The target was a phage-related DNA-binding protein.

Target sequence: MGFNMTGEQVKRKLRSEGKTIRQWADENGFSYILVSRVIRGVQRGNYGKGHDIAVALGMKRAVGEDA

Starting binder sequence: QYPTSSQRLEADFVVEVSRDFAKKNGIDLDDELKDLKSSISTSTITTTATKMTTIITVVTANIPKAKLDEDEDDDLKVAIHIYKKFKALA

Predicted starting complex, target first:
């Protein structure tokens, strides 16, 4: 999914799915700390693990997806 | 022992969460958080754990009794868990 969700929308989506941020991070093999930082906007998520997290959460589009 | 890059990220998270909590609640942790960031940069796990003890003691004494929002609570719970992990390594 290539949505431009905010951190608040992501939290609301996860809550509607019955998942905590920690459960989501564990399920996807990401560090909770990094996922939380991306959601809170402390981590920009432009490249590296932060980008992978942002894409998986629907906060950013995958690199080259818009081609 | 010097912190690993993973332990450094964990310590940075504790600082971030504690700073946000102190800011929202009017708690004066700035000196302790400054000391903690310096400790993480230049000192051993034992020194970091000692400074975190002060921060976590203040934070746990000031946890809002009715504010158990899952998003906010998860960050605080993880920060406390990290503190306990650093303390166990000391």
């Amino acid at each position: 999914m290539g949505f431009n969700m905010t951190g608040e929308q992501v939290k609301r989506k996860l809550r509607s799915e019955g998942k905590t941020i920690r459960q989501w991070a564990d399920e996807n093999g990401f560090s909770y700390i990094l996922v939380s930082r991306v959601i809170r906007g402390v981590q920009r998520g432009n490249y590296g693990k932060g980008h992978d997290i942002a894409v998986a959460l629907g906060m950013k589009r995958a690199v080259g997806e818009d081609a | 022992q010097y912190p690993t890059s993973s332990q450094r990220l964990e310590a940075d998270f504790v600082v971030e969460v504690s700073r946000d909590f102190a800011k929202k609640n009017g708690i004066d942790l700035d000196d302790e958080l400054k000391d903690l960031k310096s400790s993480i940069s230049t000192s051993t796990i034992t020194t970091t754990a000692t400074k975190m003890t002060t921060i976590i003691t203040v934070v746990t004494a000031n946890i809002p009794k009715a504010k158990l929002d899952e998003d906010e609570d998860d960050d605080l719970k993880v920060a406390i868990h990290i503190y306990k992990k650093f303390k166990a390594l000391a």

All structures and binding outcomes here were predicted by computation, and none came from an assay.

## Variant 1: D74E

Predicted binding verdict, D74E in the binder: improved over the starting design, the first parent. On binder helix 4, D74 had only grazed target R22 and Y32. Glutamate, one methylene longer, packed against both and formed a salt bridge with R22, so the extra reach probably explained the gain. Elsewhere, binder D71 settled against target I21, while binder I82 eased away from target I33. D74E was carried forward.

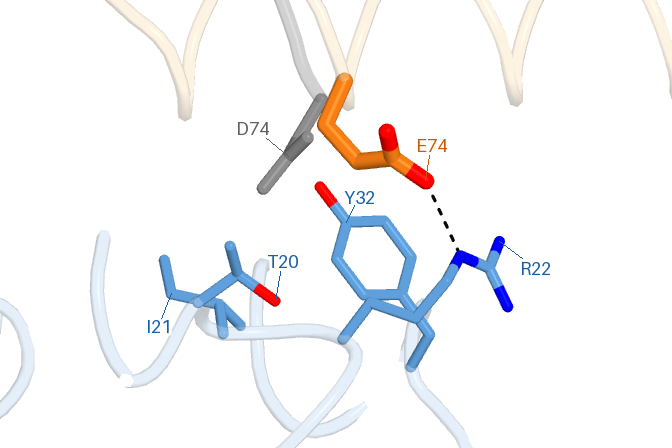
Close-up of D74E, with the old side chain gray, the new one orange, and target T20, I21, R22 and Y32 blue. These views use one predicted model apiece and draw its polar contacts as dashes; some don't hold up in repeat predictions, and the text doesn't count them.

## Variant 2: F13E

Relative to the parent, F13E was predicted to bind far worse. F13, on binder helix 1, had rested against target I33, S36 and R37, and the variant could not be placed reliably. Despite the nearby target arginines, a carboxylate was apparently no substitute for the ring's broad nonpolar surface.

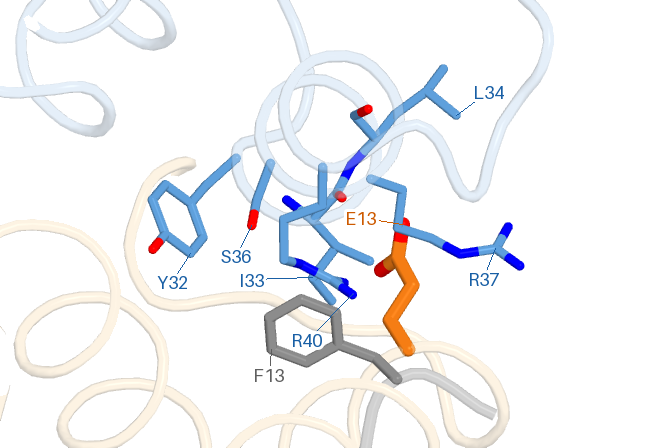
F13E laid onto the parent's pose, with target I33, S36, R37 and their neighbours.

## Variant 3: E16A

E16A in the binder, compared with the parent, produced much looser computed binding. From helix 1, E16 had formed salt bridges with target R37 and R40 and packed against target V42. Alanine only brushed R40, the pose shifted, and binder L9 lost contact with target I33. The paired charges had probably helped hold the helix in position.

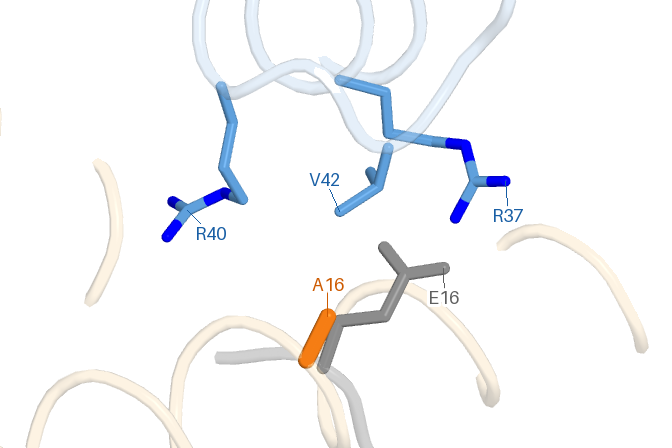
E16A beside target R37, R40 and V42.

## Variant 4: F13D

The predicted verdict on F13D in the binder: greatly worsened. No dependable pose remained once the ring lying on target I33, S36 and R37 was gone. Like glutamate, aspartate presumably brought a charge that was costly to bury and too little surface to cover the patch.

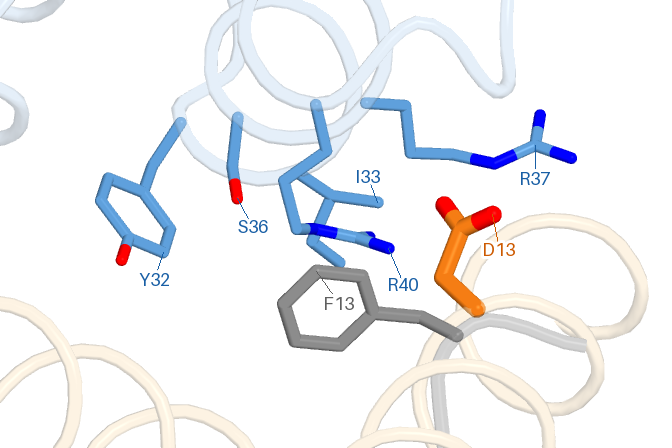
F13D overlaid on the parent's pose, with target Y32, I33, S36, R37 and R40.

## Variant 5: D20V

Against the parent, D20V was expected to bind much more weakly. D20, on binder helix 1, had made a salt bridge with target R40, and with valine the binding arrangement became uncertain. Losing the charge pair was the likely cause, though valine's poor fit to helices may have contributed.

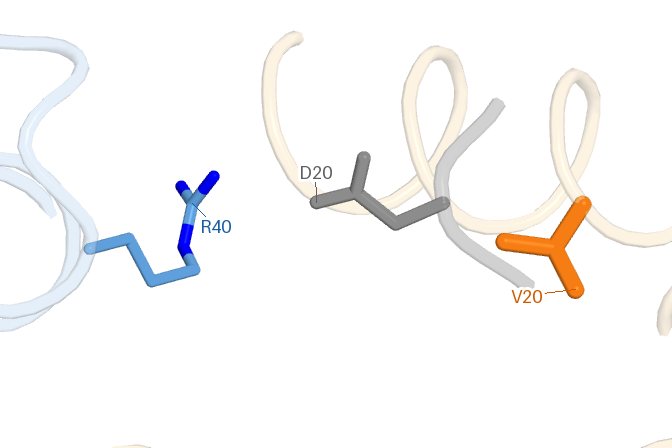
D20V laid onto the parent's pose, next to target R40.

## Variant 6: E74R

E74R in the binder gave far looser predicted binding than the parent. E74 had packed against target R22 and Y32 and paired with the charge of R22, whereas the arginine variant yielded no trustworthy complex. The reversal probably turned attraction into repulsion.

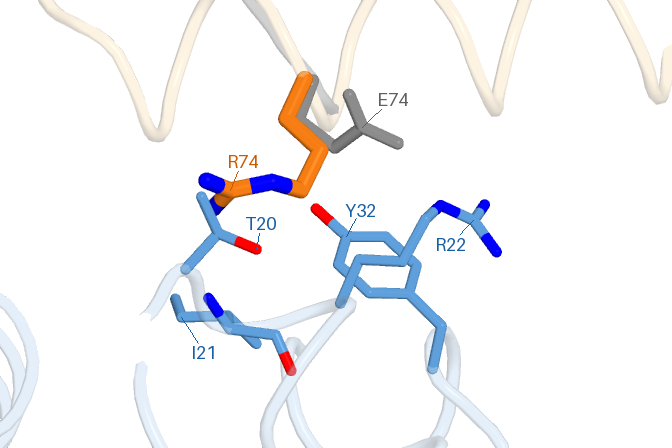
E74R superimposed on the parent's pose, with target T20, I21, R22 and Y32.

## Variant 7: I82V

Computed binding verdict, I82V in the binder: improved. This helix 4 position made only glancing contact with target I33, both before and after the loss of one carbon. Binder L9 also stopped packing against I33, so the contacts did not explain the gain. The parent became D74E+I82V.

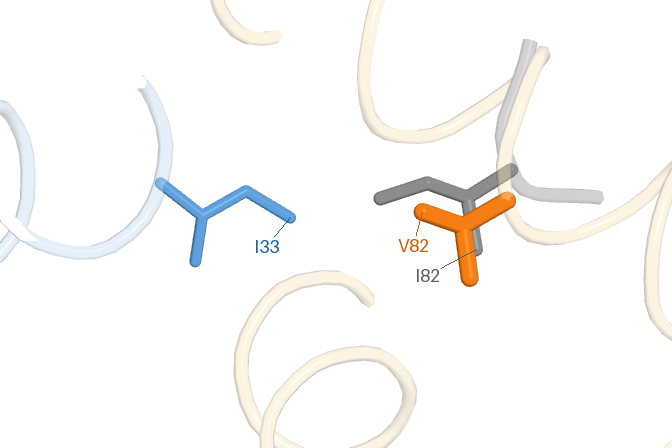
I82V near target I33.

## Variant 8: D75I

Relative to the parent, D75I was modelled as binding far worse. D75, on binder helix 4, had hydrogen-bonded to target Y32 and S36 and formed a salt bridge with target R40. An isoleucine side chain could supply none of these interactions, which probably explained why no credible pose emerged.

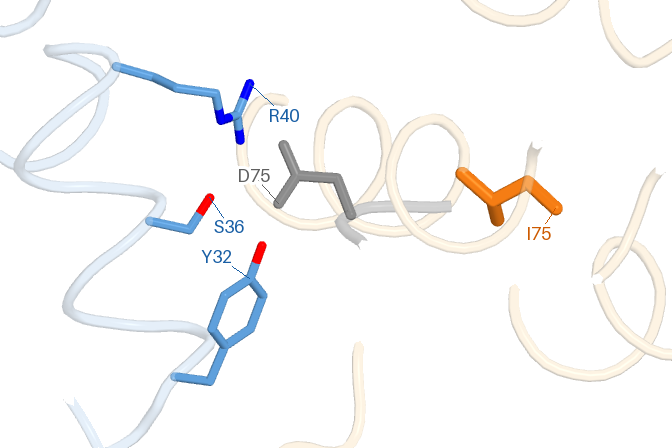
D75I laid onto the parent's pose, with target Y32, S36 and R40.

## Variant 9: F13I

F13I in the binder, set against the parent, produced much weaker predicted binding. Phenylalanine had covered target I33, S36 and R37, but isoleucine left the binder's placement unresolved. Hydrophobicity alone thus seemed insufficient. Together with the two acidic substitutions, this pointed to a need for the ring's size and flat shape.

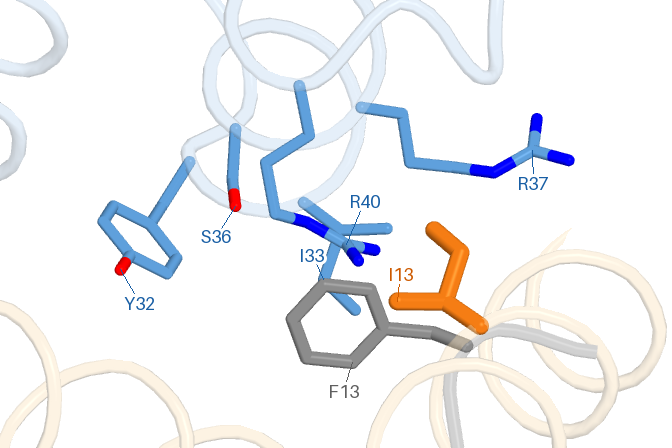
F13I overlaid on the parent's pose, among target Y32, I33, S36, R37 and R40.

## Variant 10: V78Y

The modelled verdict on V78Y in the binder: sharply worsened. V78, on helix 4, had nestled against target Y32 and I33, while the tyrosine variant's pose was too uncertain to interpret. The site may have been too snug for an aromatic ring.

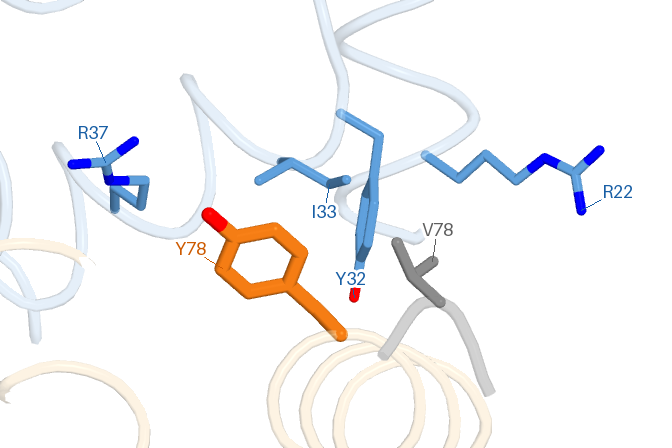
V78Y with target R22, Y32, I33 and R37.

## Variant 11: E10Y

Compared with the parent, E10Y was predicted to bind far worse. On binder helix 1, E10 had scarcely reached target I33. Tyrosine packed against it, and binder L9 gained contact with target L34. These additions did not explain the decline, though removing an acid near an arginine-rich surface may have mattered.

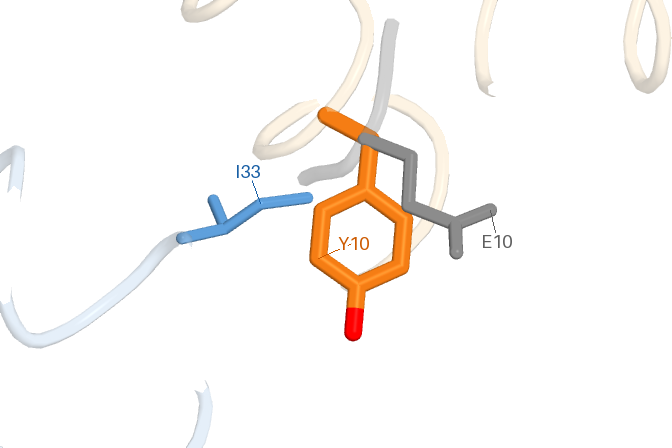
E10Y beside target I33.

## Variant 12: V78W

V78W in the binder led to much looser computed binding than the parent. Tryptophan kept valine's contacts with target Y32 and I33 and also reached target R22, while binder L9 regained target I33. However, binder F13 came off target R37, and binder E70 came off target T20. As with tyrosine, bulk here probably disturbed the fit of the surrounding interface.

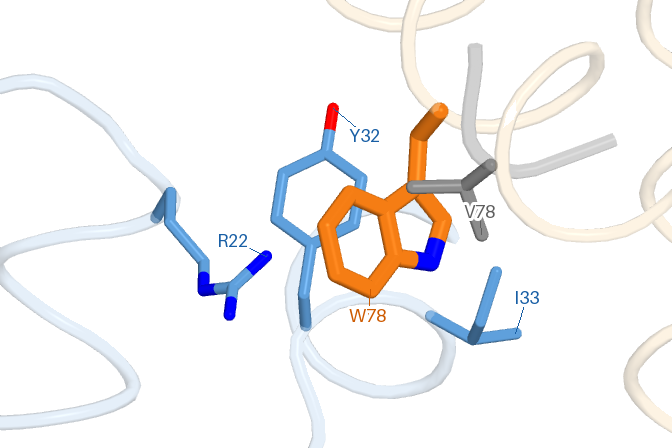
V78W with target R22, Y32 and I33.

## Variant 13: L9S

Predicted binding verdict, L9S in the binder: worsened. L9, on helix 1, had leaned on target R37, which serine hardly touched. Binder E16 also lost its salt bridge with target R40. The short side chain, which is less suited to helices than leucine, may have left this stretch less well supported.

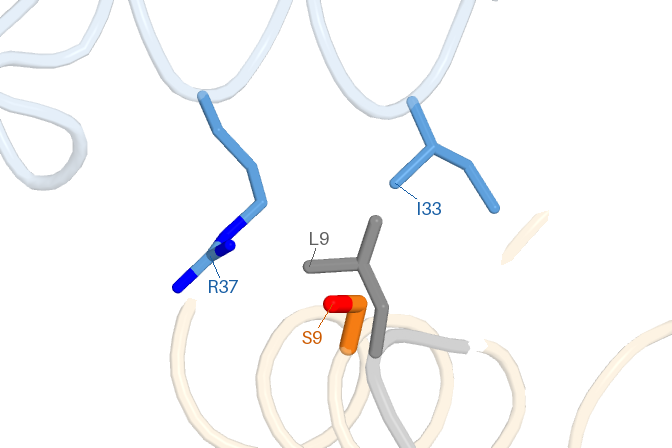
L9S near target I33 and R37.

## Variant 14: E16M

Relative to the parent, E16M was expected to bind far more weakly. Binder E16 had bridged target R37 and R40 and lain against target V42, but methionine gave no reliable docking. Since a long neutral side chain fared badly, as a short one had, the negative charge appeared to be what mattered.

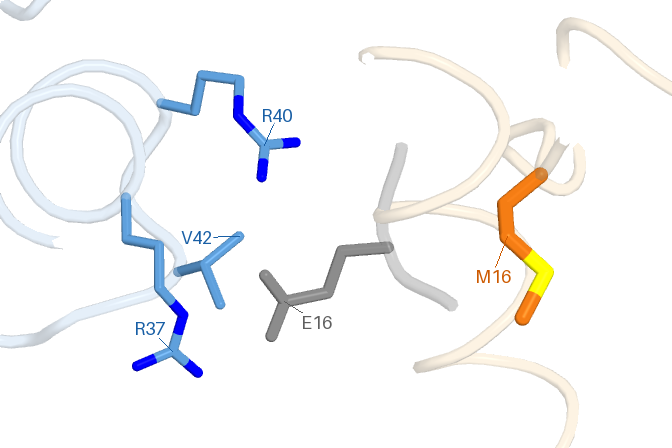
E16M laid onto the parent's pose, with target R37, R40 and V42.

## Variant 15: L9K

L9K in the binder produced predicted binding roughly equivalent to the parent's. Leucine's packing against target R37 disappeared, lysine made no lasting target contact, and binder E16 again lost its bridge to target R40. Those losses alone were therefore unlikely to explain the serine result. Lysine's length and comfort in helices may have made the difference. The parent kept L9.

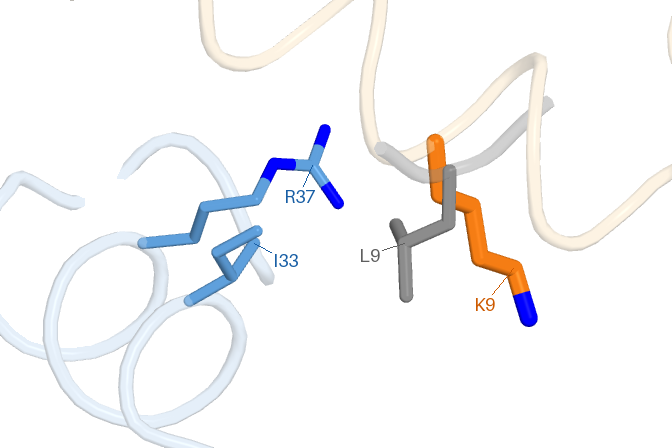
L9K near target I33 and R37.

## Variant 16: D73K

The computed verdict on D73K in the binder: improved. Neither residue at this helix 4 position held a persistent target contact. Binder E16 lost its salt bridge with target R40, and binder E70 its packing against target T20, so the contacts did not account for the gain. Lysine may have eased repulsion within the acidic run of binder E70, D71, E74 and D75. D73K was carried forward.

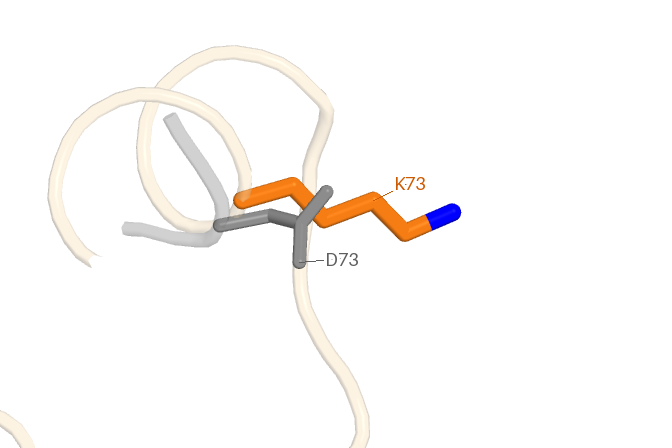
Close-up of D73K, with no target residue near enough to draw.

## Variant 17: K34S

Against the parent, K34S was predicted to bind about the same. On binder helix 2, neither lysine nor serine engaged the target consistently, which fitted a tolerant position outside the interface. The substitution was not kept.

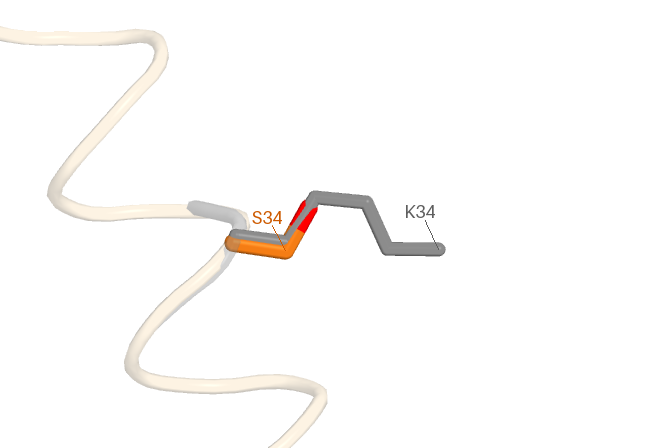
Close-up of K34S, with no target residue within drawing range.

## Final design

The best design was D73K+D74E+I82V, which was predicted to bind far better than the start and had a confidently modelled interface.

Final binder sequence: QYPTSSQRLEADFVVEVSRDFAKKNGIDLDDELKDLKSSISTSTITTTATKMTTIITVVTANIPKAKLDEDEKEDLKVAIHVYKKFKALA

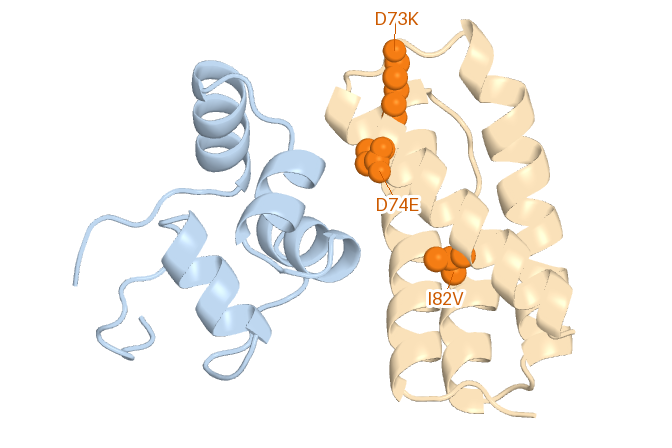
The whole final complex, with the target pale blue, the binder pale orange, and the side chains changed by D73K+D74E+I82V as orange spheres.

## What the predictions favored

The predictions favored acidic side chains on binder helices 1 and 4 facing the target's arginines. In the final complex, binder E16 paired with target R37, binder D20 and D75 with target R40, and binder E74 with target R22, where glutamate did better than the shorter aspartate. Binder D75 also hydrogen-bonded to target Y32 and S36, and binder D71 to the backbone of target I21.

Amid these charges, the preferred packing came from a flat aromatic ring, binder F13, over target I33, S36 and R37, and a small hydrophobic side chain, binder V78, against target Y32 and I33. Binder position 9 accepted leucine or lysine better than serine. Binder K73 and V82 were favored for reasons the contacts did not reveal.

The changes to avoid in the binder, by these predictions, were neutralizing position 16, 20 or 75, reversing the charge at 74, replacing F13 with an acid or isoleucine, and placing a large aromatic at 78 or tyrosine at 10, even where the added bulk made new contacts.